# Substitutions in a nanobody directed at an HTH cro/C1-type domain-containing protein

The target was an HTH cro/C1-type domain-containing protein from Bacteroidota.

Target sequence: MAKQKKATPPPTDFDIFLKKVGDRMREIRTKKGFSNYEIFAFEHNLGRSQYGKYENGTEDLRLSSLHKVISSFDMTFEEFFSEGFE

Starting nanobody, numbered sequentially rather than by an antibody scheme: QVKLQQSGGGLVQPGGSLRLSCAASESSGIIINSGWYRQAPGNQRELVATIFFTGRTSYADSVKGRFTISRDNAKNTVYLQMNNLEPGDTAVYYCNLIVLFYDEPGGEYWGQGTQVTVSS

The predicted pose of the binder on its target:
């Protein structure tokens, strides 16, 4: 019995947005000197697995989670969204 | 659950103006990105204008200088002001919102569509 892989639908605008959010998180984290996302997540009381999914753009995002991450960067929403969302 | 209600379309002569509105039914989330798309018969849906959370705007080349996107956050409403309309602007116009909620997953929401017809 062979399982057929279902065709992946094209990304929605929301899927693209989630990727941009994840890329921005990774950029800021690395600029702050945290080469390992698990260490960053641990030190800021973020779920390590969950945070990794945010950086990869593979997890549904809530404002509460986004706020917690942005606050861990010592940034405002305006600063977070100032780059990478063209 | 966000529901979008569009208004403001109709029939207009070339050179005329219309203002489209797209109102969200509830203010339970934050609108991160708002856009207007259009689709003429036989064509693919195309992006016309966007306004991002920061207030930054972007326009398709075909509408630059003639269309202006704006928003009123107090009313959860996004607008498209269309000036100097041409027959080539005839299409069904759709608003699109990306919304984040505090304790629920965010999402993408579409309005029902508004016909704009430009003819003499």
């Amino acid at each position: 019995m062979a399982k057929q892989k279902k065709a992946t639908p094209p990304p929605t605008d929301f899927d693209i947005f989630l990727k941009k959010v994840g890329d921005r998180m990774r950029e800021i984290r690395t600029k702050k000197g945290f080469s390992n996302y698990e260490i960053f997540a641990f030190e800021h009381n973020l779920g390590r697995s969950q945070y990794g999914k945010y950086e990869n753009g593979t997890e549904d995002l809530r404002l509460s989670s986004l706020h917690k991450v942005i606050s861990s960067f010592d940034m405002t929403f305006e600063e977070f969204f100032s780059e990478g969302f063209e | 659950q966000v529901k979008l209600q569009q208004s403001g379309g109709g029939l207009v002569q070339p050179g005329g103006s219309l203002r489209l509105s797209c109102a969200a039914s509830e203010s339970s989330g934050i609108i991160i990105n708002s856009g207007w798309y259009r689709q003429a018969p036989g064509n693919q849906r195309e992006l016309v204008a966007t306004i991002f959370f920061t207030g930054r705007t972007s326009y398709a080349d075909s509408v630059k200088g003639r269309f202006t996107i704006s928003r009123d956050n107090a009313k959860n409403t996004v607008y498209l002001q269309m000036n100097n309309l041409e027959p080539g602007d005839t299409a069904v116009y759709y608003c699109n919102l990306i919304v984040l909620f505090y304790d629920e997953p965010g999402g993408e929401y579409w309005g029902q569509g508004t016909q704009v017809t430009v003819s003499s």

All structures and binding changes described here were predicted by computer, not measured in the laboratory.

## Design 1: p.Phe101Leu

The CDR3 substitution p.Phe101Leu in the binder was predicted to weaken binding greatly relative to the starting design. Binder Phe101 had formed a backbone-to-backbone hydrogen bond with target Leu63, but with leucine the complex could not be modelled reliably. Leucine offers the same backbone groups, so that bond alone does not explain the loss. The aromatic ring may have helped to shape the loop.

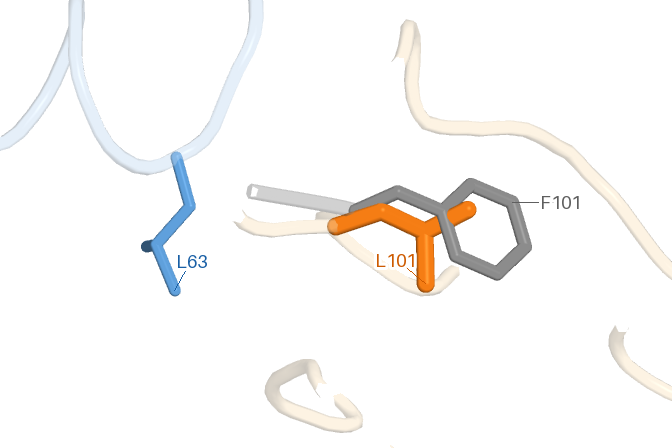
Binder p.Phe101Leu beside target Leu63, with the old side chain in gray, the new one in orange and the target in blue. The close-ups each come from a single predicted structure, whose polar contacts are dashed; the text follows the consensus of the predictions, so the two can differ.

## Design 2: p.Ile98Arg

Following p.Ile98Arg in CDR3, the target was expected to be bound far worse than by the running best, still the starting design. Binder Ile98 had rested against Asp13, Phe14 and Phe17 on a target helix, and the variant had no dependable binding arrangement. Although arginine could in principle pair with the aspartate, placing a long, charged side chain against the phenylalanines probably cost more than it returned.

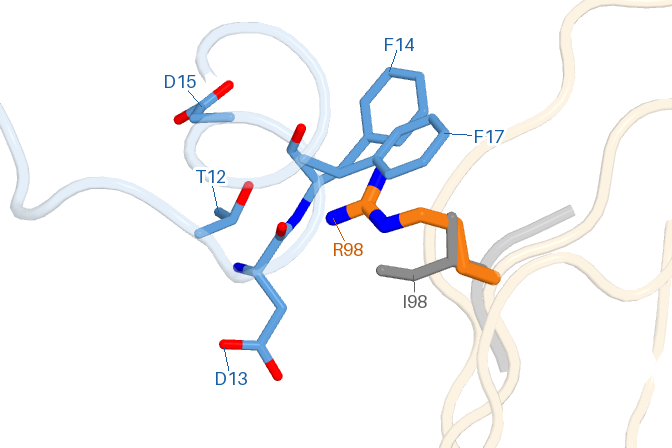
Binder p.Ile98Arg, laid onto the earlier design's pose, near target Asp13, Phe14 and Phe17.

## Design 3: p.Arg56Leu

The p.Arg56Leu variant underperformed the running best in predicted binding. Arg56, in the binder's CDR2, had made a salt bridge with Glu86 in a target loop. Leucine can supply neither a charge nor side-chain hydrogen bonds, which may explain the decline, although the variant's placement was too uncertain to assign new contacts.

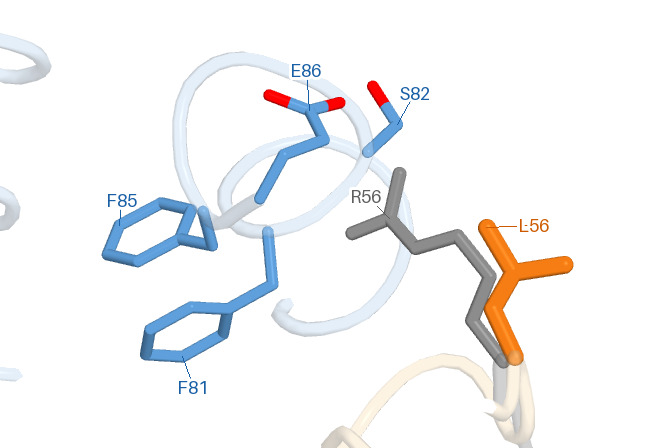
Binder p.Arg56Leu, laid onto the earlier design's pose, near target Phe81, Ser82, Phe85 and Glu86.

## Design 4: p.Phe52Trp

The CDR2 substitution p.Phe52Trp strengthened predicted binding and was carried forward. Binder Phe52 had lain against target Phe81 and Phe85, whereas tryptophan touched target Phe17 and Phe85. Elsewhere, binder Phe53 took up contact with target Phe81, binder Pro105 with target Arg62, and binder Glu108 with target Phe14. The larger indole ring appeared to suit this aromatic surface by bridging phenylalanines from distant parts of the target chain.

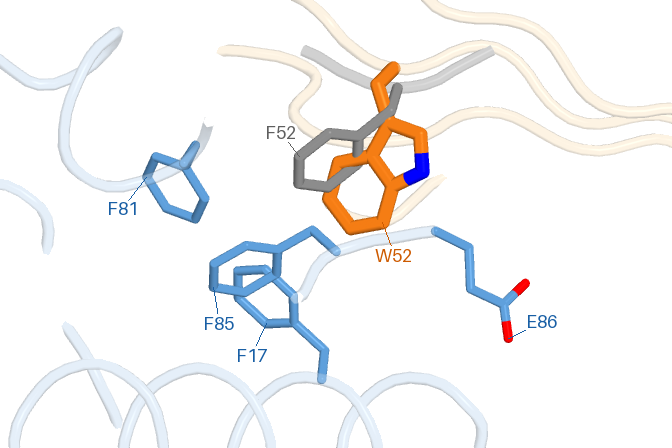
Binder p.Phe52Trp among target Phe17, Phe81, Phe85 and Glu86.

## Design 5: p.Glu104Val

Following p.Glu104Val in CDR3, the target was predicted to be bound about as well as by the running best, and the substitution was not kept. Glutamate and valine both only grazed target Leu61 and Arg62. Exchanging a negative charge for a hydrophobic group probably mattered little because neither was closely engaged.

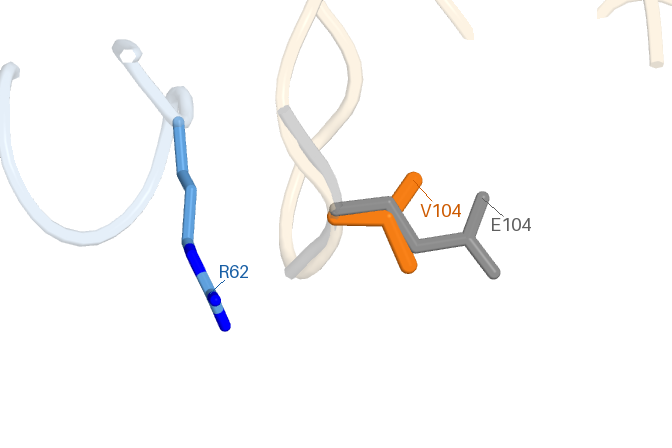
Binder p.Glu104Val near target Arg62.

## Design 6: p.Tyr102Gln

The p.Tyr102Gln variant's modelled binding fell short of the running best. In CDR3, binder Tyr102 had made backbone hydrogen bonds with target Leu63 and Ser64, both helical residues, and had packed against the serine. Glutamine kept the serine contacts but lost the bond to Leu63. That bond need not have been the cause, since a flexible, polar side chain may simply have replaced tyrosine's largely nonpolar bulk poorly.

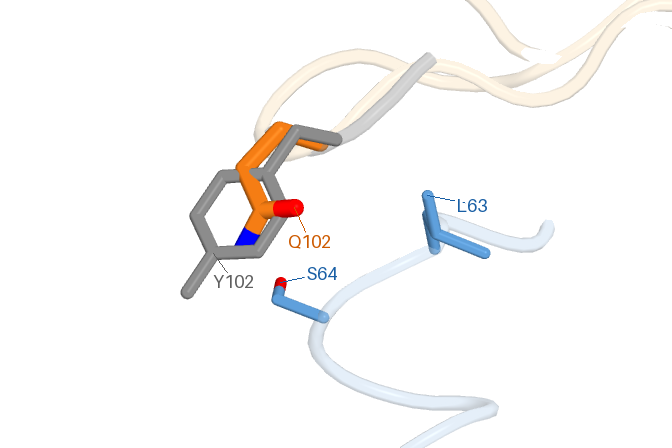
Binder p.Tyr102Gln beside target Leu63 and Ser64.

## Design 7: p.Phe101Ile

The CDR3 substitution p.Phe101Ile weakened predicted binding. Isoleucine preserved the backbone hydrogen bond with target Leu63, but its neighbors' contacts changed. Binder Tyr102 lost its own bond to that leucine and binder Pro105 lost contact with target Arg62, although binder Asp103 gained a salt bridge to the arginine. Together with the leucine result at this position, this suggested that hydrophobicity alone could not replace the ring's support of the loop.

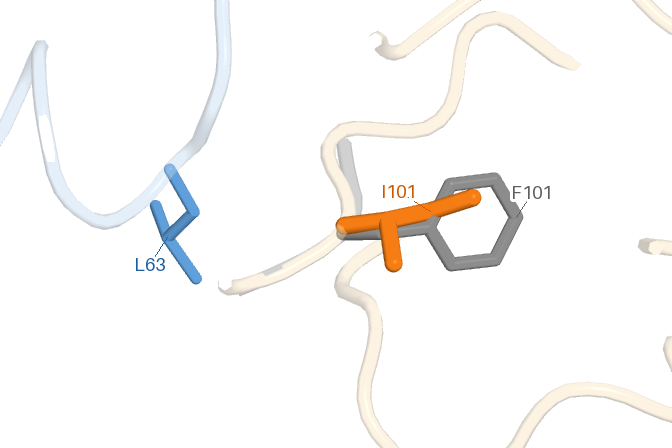
Binder p.Phe101Ile beside target Leu63.

## Design 8: p.Thr54Ile

Following p.Thr54Ile in CDR2, the target was expected to be held about as well as by the running best, which stayed unchanged. Binder Thr54 had no persistent target contact in that design, while isoleucine reached target Glu78. A hydrophobic group against a charged residue plausibly offered little, so an added contact did not amount to an improvement.

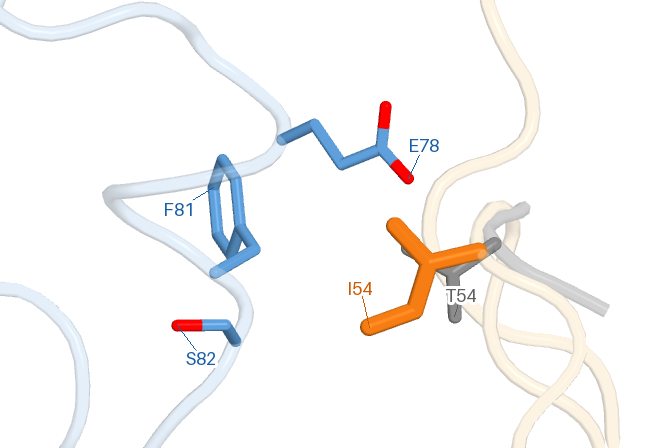
Binder p.Thr54Ile near target Glu78, Phe81 and Ser82.

## Design 9: p.Tyr102Thr

The p.Tyr102Thr variant underperformed the running best in computed binding. Threonine retained the CDR3 backbone's hydrogen bonds to target Ser64, but lost both the packing against that residue and the bond to target Leu63. Its short, polar side chain probably could not cover the surface that tyrosine had.

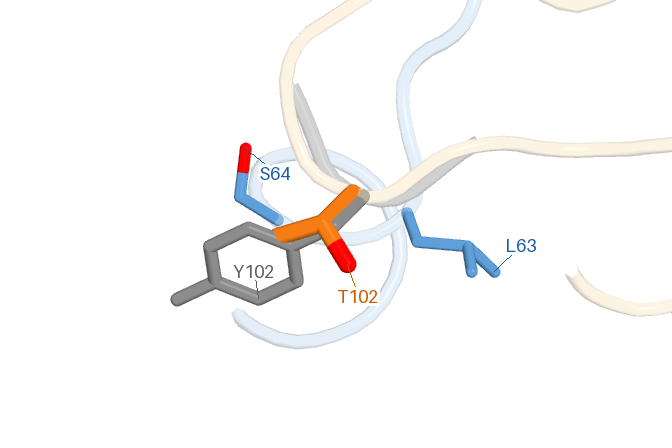
Binder p.Tyr102Thr beside target Leu63 and Ser64.

## Design 10: p.Gly107Asp

The CDR3 substitution p.Gly107Asp sharply weakened predicted binding. Binder Gly107 had only brushed target Phe14, yet the aspartate variant yielded no trustworthy complex. So slight a contact does not explain the result. The loop may have needed glycine's conformational freedom, or lacked room for a charged group beside the aromatic ring.

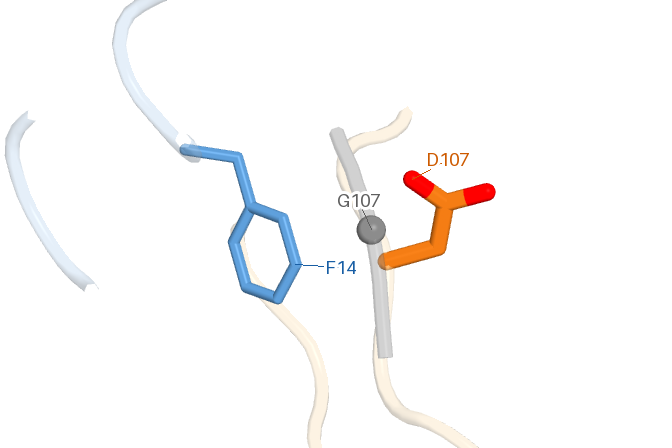
Binder p.Gly107Asp near target Phe14.

## Design 11: p.Gly35Ile

Following p.Gly35Ile in CDR1, the target was predicted to be bound better than by the running best, and Ile35 was retained alongside Trp52 in the binder. Glycine had made no lasting target contact, whereas isoleucine packed against target Asp13. The added side chain probably filled unused space beside that helix, improving the fit without any charge pairing.

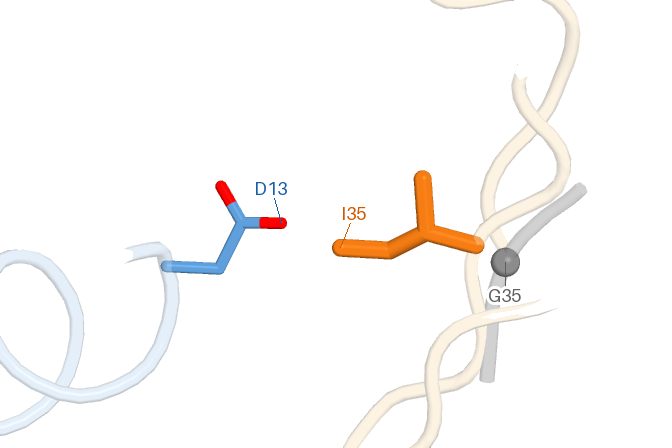
Binder p.Gly35Ile beside target Asp13.

## Design 12: p.Leu100Ala

The p.Leu100Ala variant's predicted binding fell far below that of the running best. In CDR3, binder Leu100 had nestled among target Phe14, Phe17, Leu61 and Leu63. With alanine, the binder could not be placed with confidence. A methyl group presumably left too much of this hydrophobic cluster unfilled, pointing to the leucine as an anchor.

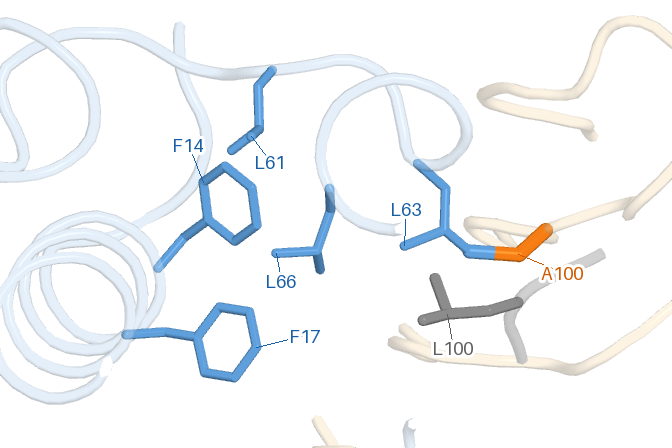
Binder p.Leu100Ala among target Phe14, Phe17, Leu61, Leu63 and Leu66.

## Design 13: p.Tyr102His

The CDR3 substitution p.Tyr102His greatly weakened modelled binding. Histidine kept the backbone bonds to target Ser64 but no longer packed against it or bonded to target Leu63. Binder Arg56 meanwhile gained a hydrogen bond to the backbone of target Ser82. A smaller, more polar ring seemed a poor substitute for tyrosine, though the contacts do not explain why the penalty was larger than with threonine.

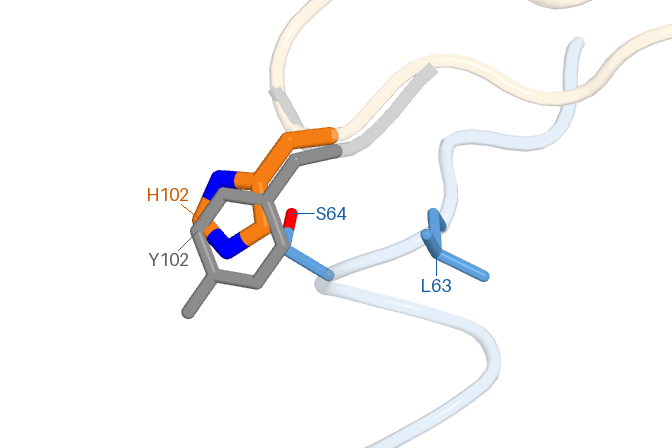
Binder p.Tyr102His beside target Leu63 and Ser64.

## Design 14: p.Asn33Trp

Following p.Asn33Trp in CDR1, the target was expected to be bound far better than by the running best, and the substitution was carried forward. Binder Asn33 had lacked a stable target contact, but tryptophan lay against Ile16 and Phe17 on the target helix. Binder Trp52 also gained contact with target Lys20, and binder Asn96 formed a hydrogen bond to target Asp13, while binder Leu100 lost contact with target Phe14. The broad indole probably buried hydrophobic surface that the small, polar asparagine had left uncovered.

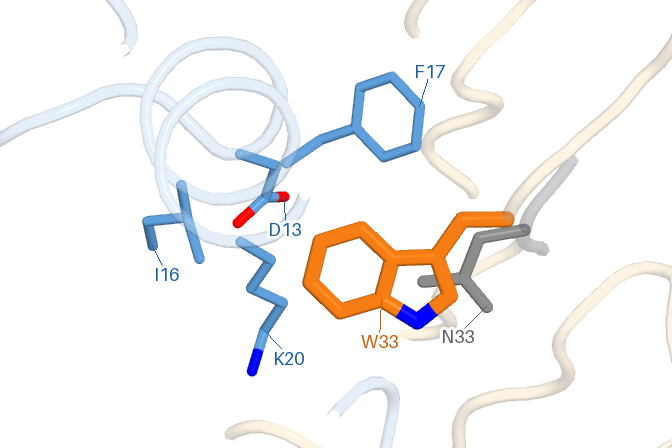
Binder p.Asn33Trp near target Asp13, Ile16, Phe17 and Lys20.

## Design 15: p.Tyr102Leu

The p.Tyr102Leu variant paralleled the running best in predicted binding and was not adopted. Leucine kept the packing and backbone bonds with target Ser64. The bond to target Leu63 disappeared, as did a salt bridge between binder Asp103 and target Arg62, so neither seemed essential here. Glutamine had kept the same serine contacts and fared worse, suggesting that nonpolar bulk mattered. However, leucine was tested in a binder containing Trp33 and Ile35, which may have been more tolerant.

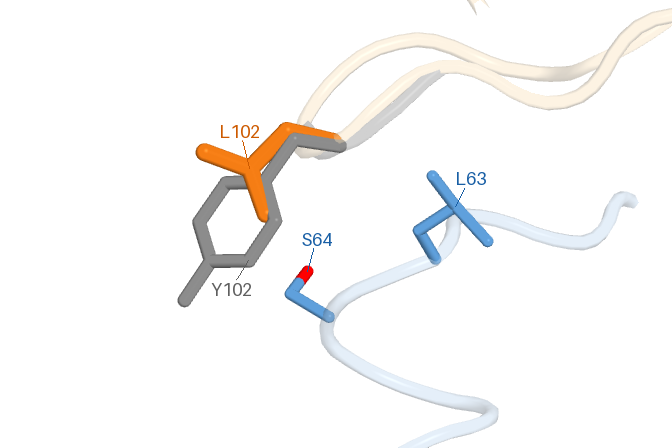
Binder p.Tyr102Leu beside target Leu63 and Ser64.

## Design 16: p.Glu108Pro

The CDR3 substitution p.Glu108Pro weakened computed binding. Binder Glu108 had sat near the like charge of target Asp13, but it had also hydrogen-bonded to the backbone of target Asp13 and Phe14 and packed against the latter. Proline preserved only the packing. Losing the hydrogen bonds, perhaps together with stiffening the loop, apparently outweighed any relief of repulsion.

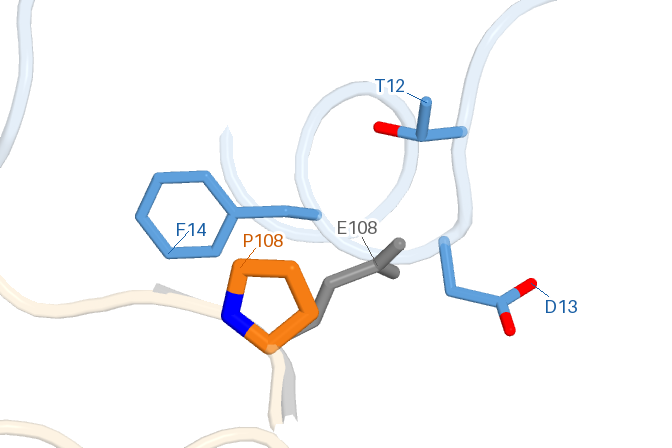
Binder p.Glu108Pro near target Thr12, Asp13 and Phe14.

## Design 17: p.Gly106Asp

Following p.Gly106Asp in CDR3, the target was predicted to be bound much worse than by the running best. Glycine's backbone hydrogen bond with target Leu61 gave way to aspartate packing against target Phe14. Binder Tyr102 lost its bond to target Leu63, binder Asp103 its salt bridge with target Arg62, and binder Pro105 its contact with target Asp60, while binder Ile32 gained contact with target Phe77. Introducing a charged side chain beside a hydrophobic surface probably disturbed this whole stretch of the loop.

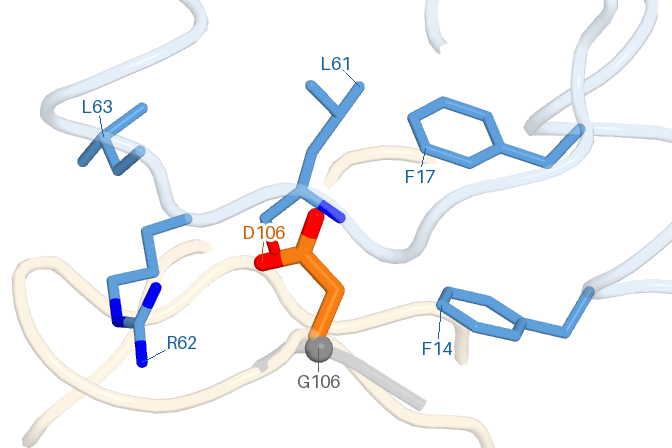
Binder p.Gly106Asp among target Phe14, Phe17, Leu61, Arg62 and Leu63.

## Design 18: p.Pro105Ser

The p.Pro105Ser variant roughly matched the running best in modelled binding and was not kept. In CDR3, proline had touched Asp60 and Arg62 in a target loop, whereas serine touched only Asp60. Binder Asp103 lost a backbone hydrogen bond to target Arg62, and binder Arg56 gained a salt bridge with target Glu86. These changes may have offset each other, and proline's rigidity appeared dispensable.

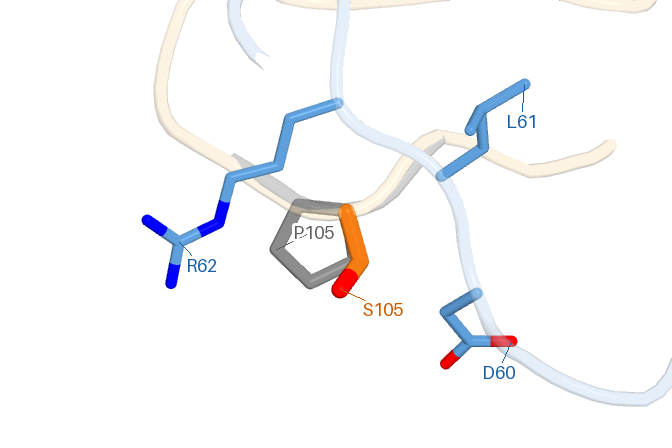
Binder p.Pro105Ser near target Asp60, Leu61 and Arg62.

## Design 19: p.Thr57Lys

The CDR2 substitution p.Thr57Lys left predicted binding essentially unchanged and was not retained. Neither threonine nor lysine made a sustained contact with the target, so the added positive charge presumably had no partner within reach.

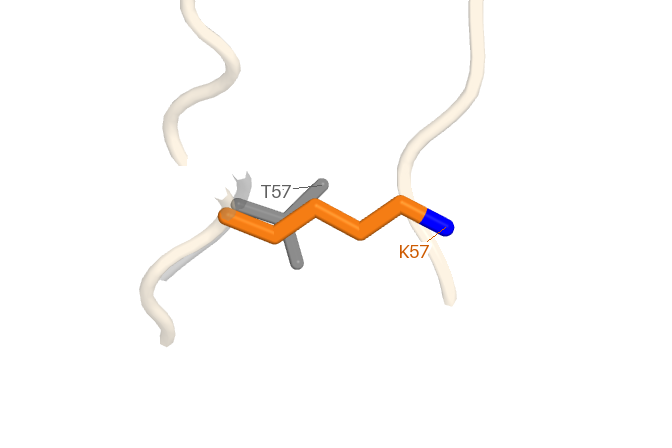
Binder p.Thr57Lys, with no target residue close enough to be drawn.

## The design carrying p.Asn33Trp/p.Gly35Ile/p.Phe52Trp

The best design overall was design 14, which combined p.Asn33Trp/p.Gly35Ile/p.Phe52Trp. Its interface was modelled with confidence, and its predicted binding was far better than that of the starting nanobody.

Final sequence: QVKLQQSGGGLVQPGGSLRLSCAASESSGIIIWSIWYRQAPGNQRELVATIWFTGRTSYADSVKGRFTISRDNAKNTVYLQMNNLEPGDTAVYYCNLIVLFYDEPGGEYWGQGTQVTVSS

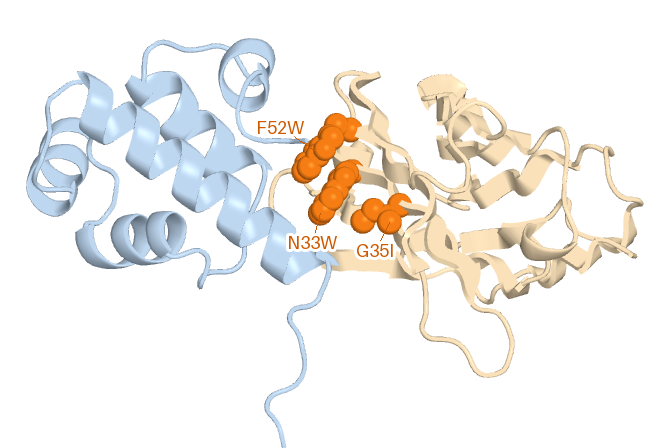
The final complex, with the target in pale blue, the binder in pale orange and the side chains of p.Asn33Trp/p.Gly35Ile/p.Phe52Trp as orange spheres.

## What the target wanted from a binder

The predictions favored hydrophobic coverage of the target surface around Phe14, Ile16, Phe17 and Leu63. Binder Ile98 and Leu100 supplied the aliphatic core, and introducing a charge at the former or shortening the latter was heavily penalized. The gains came from adding bulk around that core: binder Trp33 against target Ile16 and Phe17, binder Ile35 against target Asp13, and binder Trp52 between target Phe17 and Phe85.

Polar contacts bordered this patch. Binder Tyr37 and Asn96 hydrogen-bonded to target Asp13, and binder Glu108, which was preferred over proline, bonded to the adjoining target backbone. Near target Glu86, the predictions favored arginine over leucine at binder position 56.

CDR3 also held target Leu61, Leu63 and Ser64 through backbone hydrogen bonds, yet the identity of its residues still mattered. The favored binder had phenylalanine rather than an aliphatic residue at 101, and glycine rather than aspartate at 106 and 107. At 102 it had tyrosine, with leucine tolerated in the final design and glutamine, threonine and histidine disfavored in earlier ones. Binder positions 54, 57, 104 and 105 accepted the substitutions tried without benefit. Overall, the predictions favored preserving the CDR3 anchors and glycines while extending nonpolar contact from CDR1 and CDR2.